# Substitutions in a minibinder against the bacterial monooxygenase YdhR

Target sequence: MSVILQFDFELPPEVLGDALTASAQDLAKSITQEPGFIAKIWTENLQTGDAGGLYLFEDEASALKYAEMHSVRAVQMGGVNPRFKIYTVNKTLSGITSGDKFTRILAE

Starting binder sequence: SREERLIERFRRGRRRLPPRTRRALRWLVRFMAVTSGDPEVRRRVEAALDSGDNLPVLAFDAFGSAEQQRRFARVLRALID

The predicted pose of the binder on its target:
């Protein structure tokens, strides 16, 4: 059963945005190769320094294995306070609220 | 290239980063080192992290390929303007 992984950590706010985009190209490519990986929406909060994203994985085991590795890697990269939660999706409620349109922001 | 001209200003001592910007660059250099996928690049770049005002030059030189050096120069550009 596919799951959502919410994974975040903190960076200095000034390294987010264009600087992160320029520096994270190799990381982004490597993430597409992780076992069970389906998709990631990269998120950031320029005021707080929170960085990370919402991932879709094929199953909970794959998501957990990635999250445990990435928690270590996040600290090695200089991030602080890595944290994650894994969710199943309520398909009925998500359908009522047009959950399939969530990614339209990528086309704007 | 623009990137090479930027690094040259730091190499000649004509540009220094404000302390806050240098700290941000240090974070990004560590980030790039960890995510490079090349242990030797990681080792060389991490050795440069405590180089103070020399960080832009030493990190640039520590990256092992022209591609990585261009990416680093773009990161540096993004931090300063």
């Amino acid at each position: 059963m596919s799951v959502i992984l919410q994974f975040d950590f903190e960076l200095p706010p000034e390294v987010l945005g264009d600087a992160l985009t320029a520096s994270a190209q190799d990381l982004a490519k490597s993430i597409t190769q992780e076992p069970g990986f389906i998709a990631k929406i990269w998120t950031e909060n320029l005021q707080t320094g929170d960085a990370g994203g919402l991932y879709l994985f094929e199953d909970e085991a794959s998501a957990l294995k990635y999250a445990e590795m990435h928690s270590v890697r996040a600290v090695q990269m200089g991030g602080v306070n890595p944290r994650f939660k894994i969710y199943t999706v309520n398909k009925t409620l998500s359908g009522i609220t047009s959950g399939d349109k969530f990614t339209r922001i990528l086309a704007e | 290239s623009r990137e090479e001209r930027l690094i040259e200003r730091f190499r000649r001592g004509r540009r220094r980063l404000p302390p806050r910007t240098r700290r941000a660059l240090r974070w990004l250099v560590r980030f790039m080192a960890v995510t490079s996928g090349d242990p030797e690049v990681r080792r060389r770049v991490e050795a440069a992290l405590d180089s103070g005002d020399n960080l832009p030059v030493l990190a640039f030189d520590a990256f092992g390929s022209a591609e990585q050096q261009r990416r680093f120069a773009r990161v540096l550009r993004a931090l300063i303007d």

The site on YdhR is mostly helical, spanning Glu14 to Lys29 and Arg73 to Met77, with loop residues Leu11, Pro12, Gly78 and Gly79 alongside. The 81-residue binder meets it with two helices. Helix 2 covers a largely nonpolar surface using Trp27, Leu28, Phe31, Met32, Val34 and Thr35. Helix 5 runs past target Ala19 and Ala22 toward the charged Asp26 and Lys29.

All structures here are modeled, and the effects on binding are computed estimates that no experiment has tested. Each candidate modifies the working design, the best one so far.

1. F31N has a negative predicted effect. Binder Phe31, in helix 2, nestles among target Leu20, Ser23, Ala24, Leu27 and Met77, and with Asn the binder can no longer be placed reliably. A small polar amide is probably a poor substitute for a ring on this mostly hydrophobic patch.

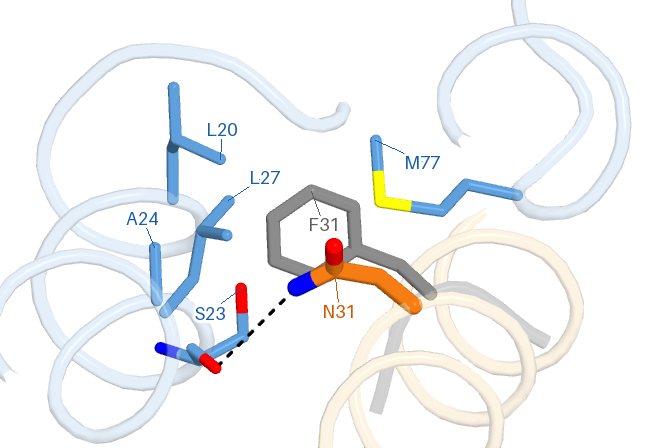
F31N beside target Leu20, Ser23, Ala24, Leu27 and Met77, with the old side chain gray, the new one orange and target residues blue. The close-ups each come from a single predicted structure, whose polar contacts are dashed; the description keeps to bonds found in a majority of the models.

2. With V75L, predicted affinity decreases. Binder Val75, in helix 5, rests against target Ala22 and Ser23, whereas the Leu variant yields no dependable model of the complex. The longer side chain may be hard to accommodate in the binder as it stands.

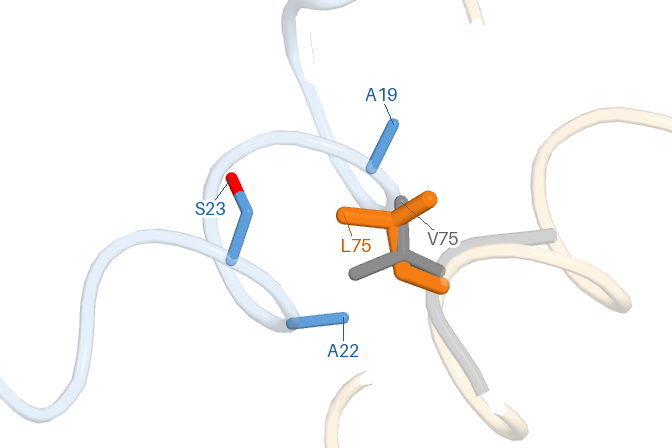
V75L with target Ala19, Ala22 and Ser23.

3. M32F decreases predicted affinity. Binder Met32, in helix 2, lies against target Ser23, and replacing it with Phe leaves the binding geometry uncertain. A rigid ring may not fit where a flexible chain does.

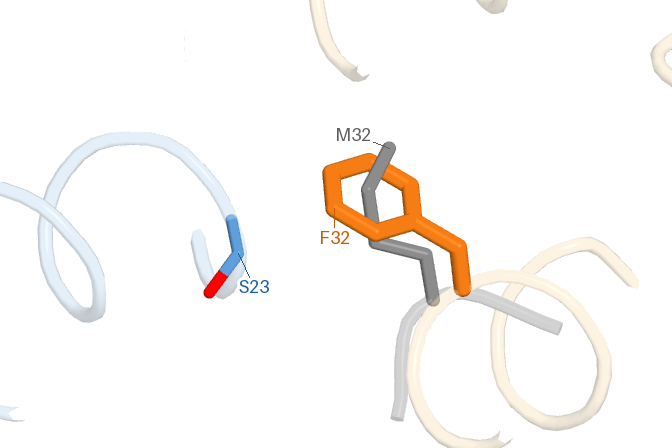
M32F next to target Ser23.

4. The predicted effect of M32S is negative. Ser removes most of the side chain that reaches target Ser23, and no trustworthy placement emerges. Excess bulk is therefore unlikely to be the only hazard at this position. The starting sequence remains the working design.

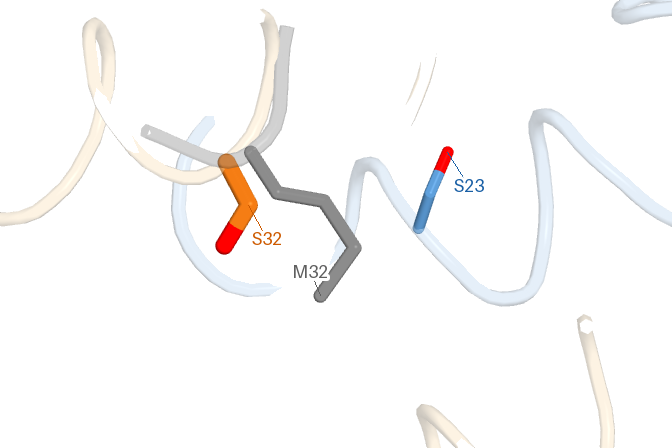
M32S next to target Ser23.

5. W27F increases predicted affinity. Binder Trp27, in helix 2, covers target Leu11, Pro12, Gly78 and Gly79; Phe keeps Leu11, Pro12 and Gly78 and trades Gly79 for Val15. Binder Arg71 also gains contact with target Gln25. The smaller ring may settle more snugly between the loops, and Phe27 enters the working design.

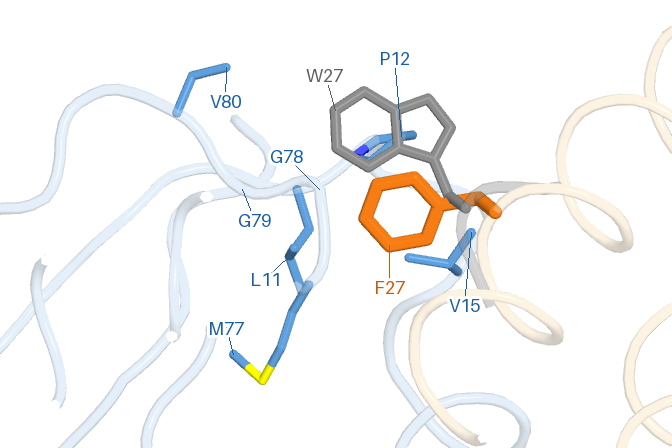
W27F among target Leu11, Pro12, Val15, Gly78 and Gly79.

6. For R74D, the predicted effect is positive. Both Arg and Asp at this helix 5 position only graze target Ala22, so the contacts do not explain the gain. Less charge repulsion within the arginine-rich binder is one possibility. Asp74 is carried forward.

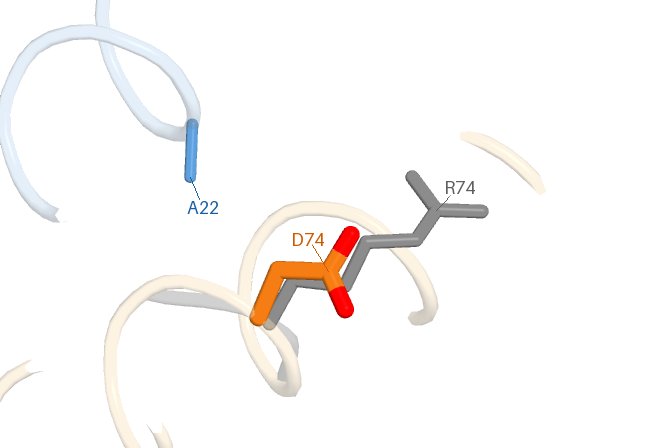
R74D near target Ala22.

7. M32S, now alongside Phe27 and Asp74, sharply decreases predicted affinity. Ser scarcely reaches target Ser23. The binder also loses the working design's salt bridge from Glu67 to target Lys29 and the contact from Arg71 to target Gln25. These losses suggest that Met32 helps seat helix 5 as well.

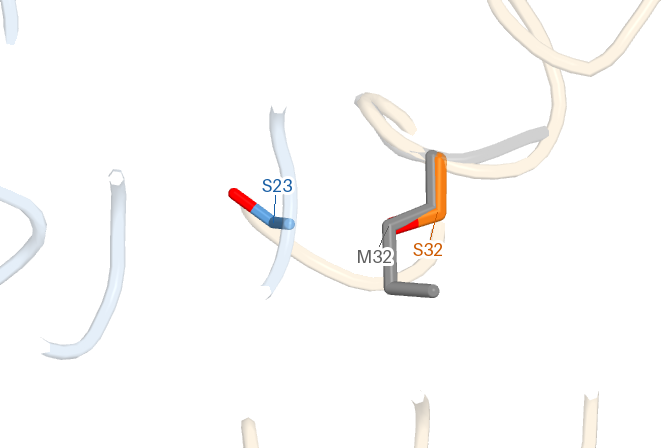
M32S with target Ser23.

8. V34D+A78W has a strongly negative predicted effect. Binder Val34, in helix 2, touches target Gln76 and Met77, while binder Ala78, in helix 5, sits against target Asp18 and Ala19. The candidate has no reliable bound arrangement. Asp may bury a charge and Trp may crowd a close approach, but their contributions cannot be separated.

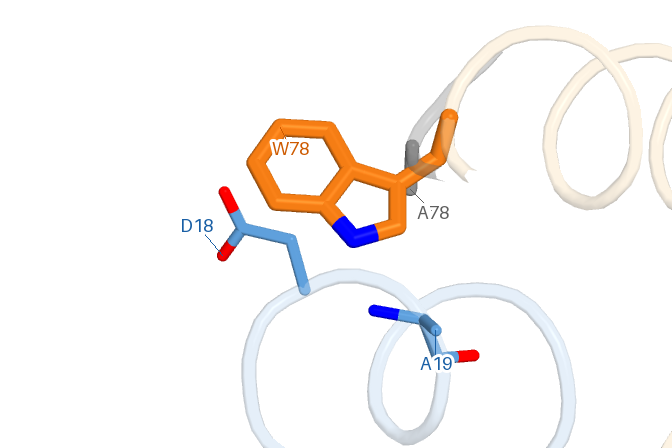
A78W with target Asp18 and Ala19.

9. Predicted affinity decreases with F27I. Ile retains target Pro12 and Val15 but gives up Leu11 and Gly78. Binder Leu28 gains contact with target Ser23, while binder Glu67 loses its salt bridge. A shorter, branched side chain seems unable to span both loops as a ring does.

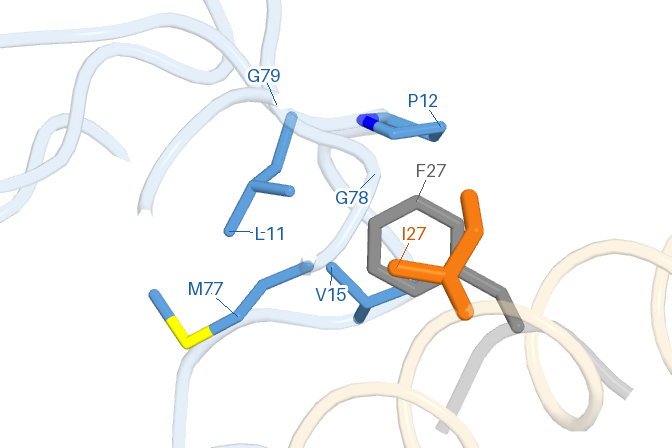
F27I among target Leu11, Pro12, Val15 and Gly78.

10. R71W has a negative predicted effect. Binder Arg71, in helix 5, touches target Gln25 and forms a salt bridge with Asp26, though it sits near the like charge of Lys29. Trp replaces these with a hydrogen bond to the backbone of target Ala22. Binder Arg20 gains packing against target Glu14, but binder Glu67 loses its salt bridge. The bulky ring probably suits this polar patch poorly.

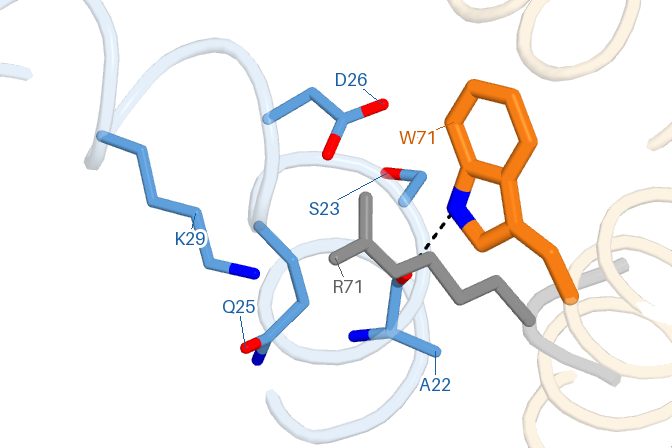
R71W with target Ala22, Gln25, Asp26 and Lys29.

11. With M32V, the predicted effect is negative. Val still touches target Ser23, so the contacts offer no clear cause. Taken with Phe and Ser, the result suggests a preference for the long, flexible, unbranched chain of Met.

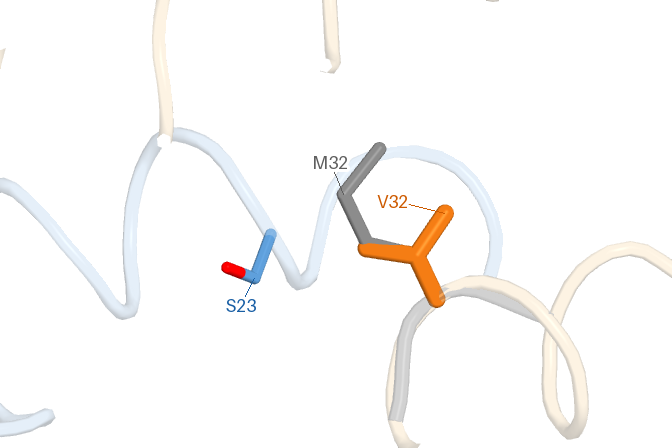
M32V beside target Ser23.

12. F27Y leaves predicted affinity essentially unchanged. Tyr keeps target Pro12 and Gly78 but loses Leu11 and Val15. Meanwhile, binder Leu28 reaches target Leu20 and binder Arg30 reaches target Met77, which may compensate. The working design keeps Phe27.

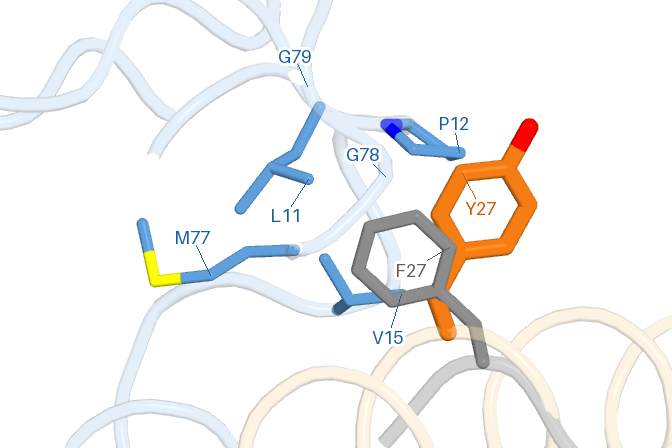
F27Y among target Leu11, Pro12, Val15 and Gly78.

13. R71N greatly increases predicted affinity. Asn stays against target Gln25, giving up the salt bridge to Asp26 but also removing the positive charge near Lys29. Binder Gln68 now hydrogen-bonds to target Asp26, and binder Leu28 meets target Ser23. A short neutral residue plausibly relieves repulsion while leaving room for Gln68. Asn71 joins the working design.

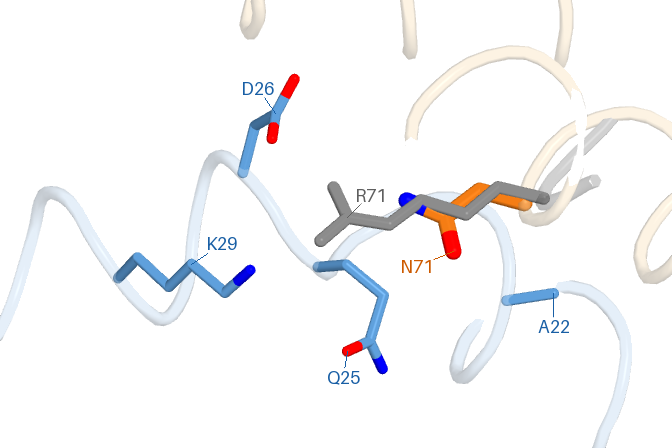
R71N with target Ala22, Gln25, Asp26 and Lys29.

14. The predicted effect of L79H is negative. Binder Leu79, in helix 5, leans on target Ala19; His instead hydrogen-bonds to the backbone of target Glu14. Binder Leu28 also loses contact with target Ala19 and Ser23. The new bond apparently does not repay the lost nonpolar packing.

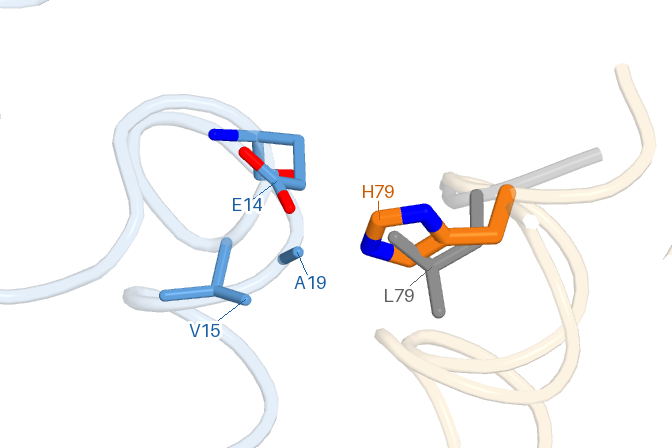
L79H with target Glu14, Val15 and Ala19.

15. With N71Q, predicted affinity decreases steeply. Gln only brushes target Ala22, Gln25, Asp26 and Lys29, and the hydrogen bond from binder Gln68 to target Asp26 disappears. Since Gln is the same neutral amide with an extra methylene, length appears to matter here as well as charge.

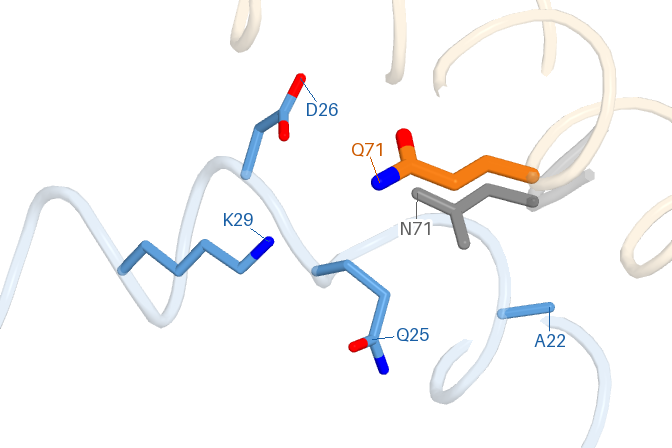
N71Q with target Ala22, Gln25, Asp26 and Lys29.

16. L58A+V75L has a positive predicted effect. Binder position 58, in helix 4, makes no persistent target contact as either Leu or Ala. Leu75 rests on target Ala19, whereas Val75 touches Ala22 and Ser23. V75L alone is unfavorable in the starting design, so Ala58 or the substitutions adopted since may help accommodate it. Neither member of the pair can be credited alone, and both are kept.

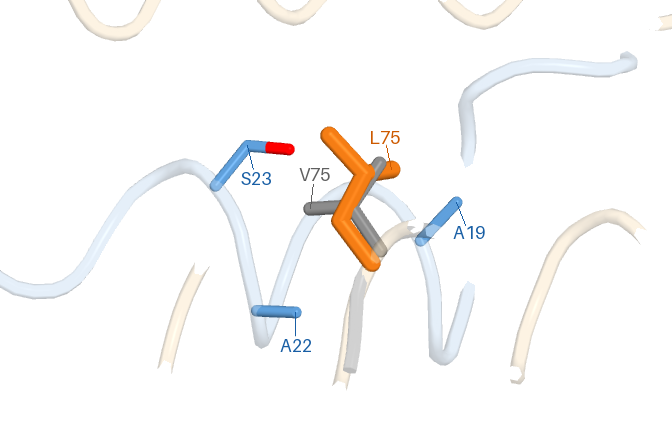
V75L beside target Ala19, Ala22 and Ser23.

The best design is W27F+L58A+R71N+R74D+V75L. Its predicted affinity is far above that of the start, and its interface is modeled with confidence.

Final binder sequence: SREERLIERFRRGRRRLPPRTRRALRFLVRFMAVTSGDPEVRRRVEAALDSGDNLPVAAFDAFGSAEQQRNFADLLRALID

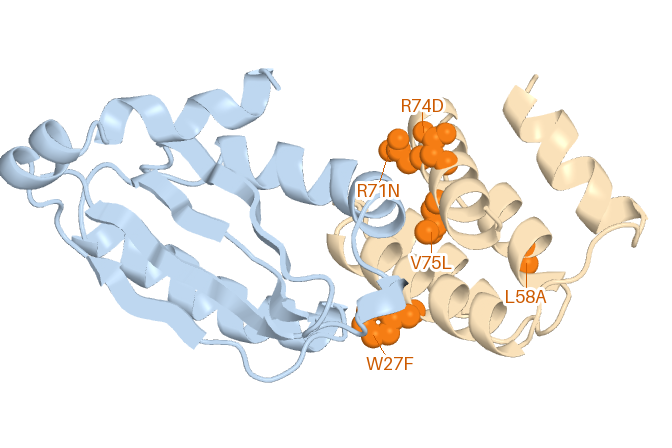
The final complex, with the target pale blue, the binder pale orange and side chains that differ from the start as orange spheres.

The predictions favor a largely hydrophobic face on binder helix 2. Phe31 covers the patch around target Leu20, Leu27 and Met77, supported by binder Leu28, Val34 and Thr35. Position 27 does best with a single aromatic ring, Phe or Tyr, across the target loops. At position 32, Met is preferred to Phe, Val and Ser.

On helix 5, they favor nonpolar side chains around target Ala19: Ala78, Leu79 and, in the final context, Leu75. The polar end is best served by a short, neutral Asn71, with binder Gln68 bonding to target Asp26 and binder Glu67 pairing with target Lys29. Asp is preferred to Arg at position 74 despite minimal contact.

The substitutions to avoid, by these predictions, put a polar residue in place of Phe31 or Leu79, remove the ring at position 27, lengthen the side chain at position 71, or combine Asp34 with Trp78.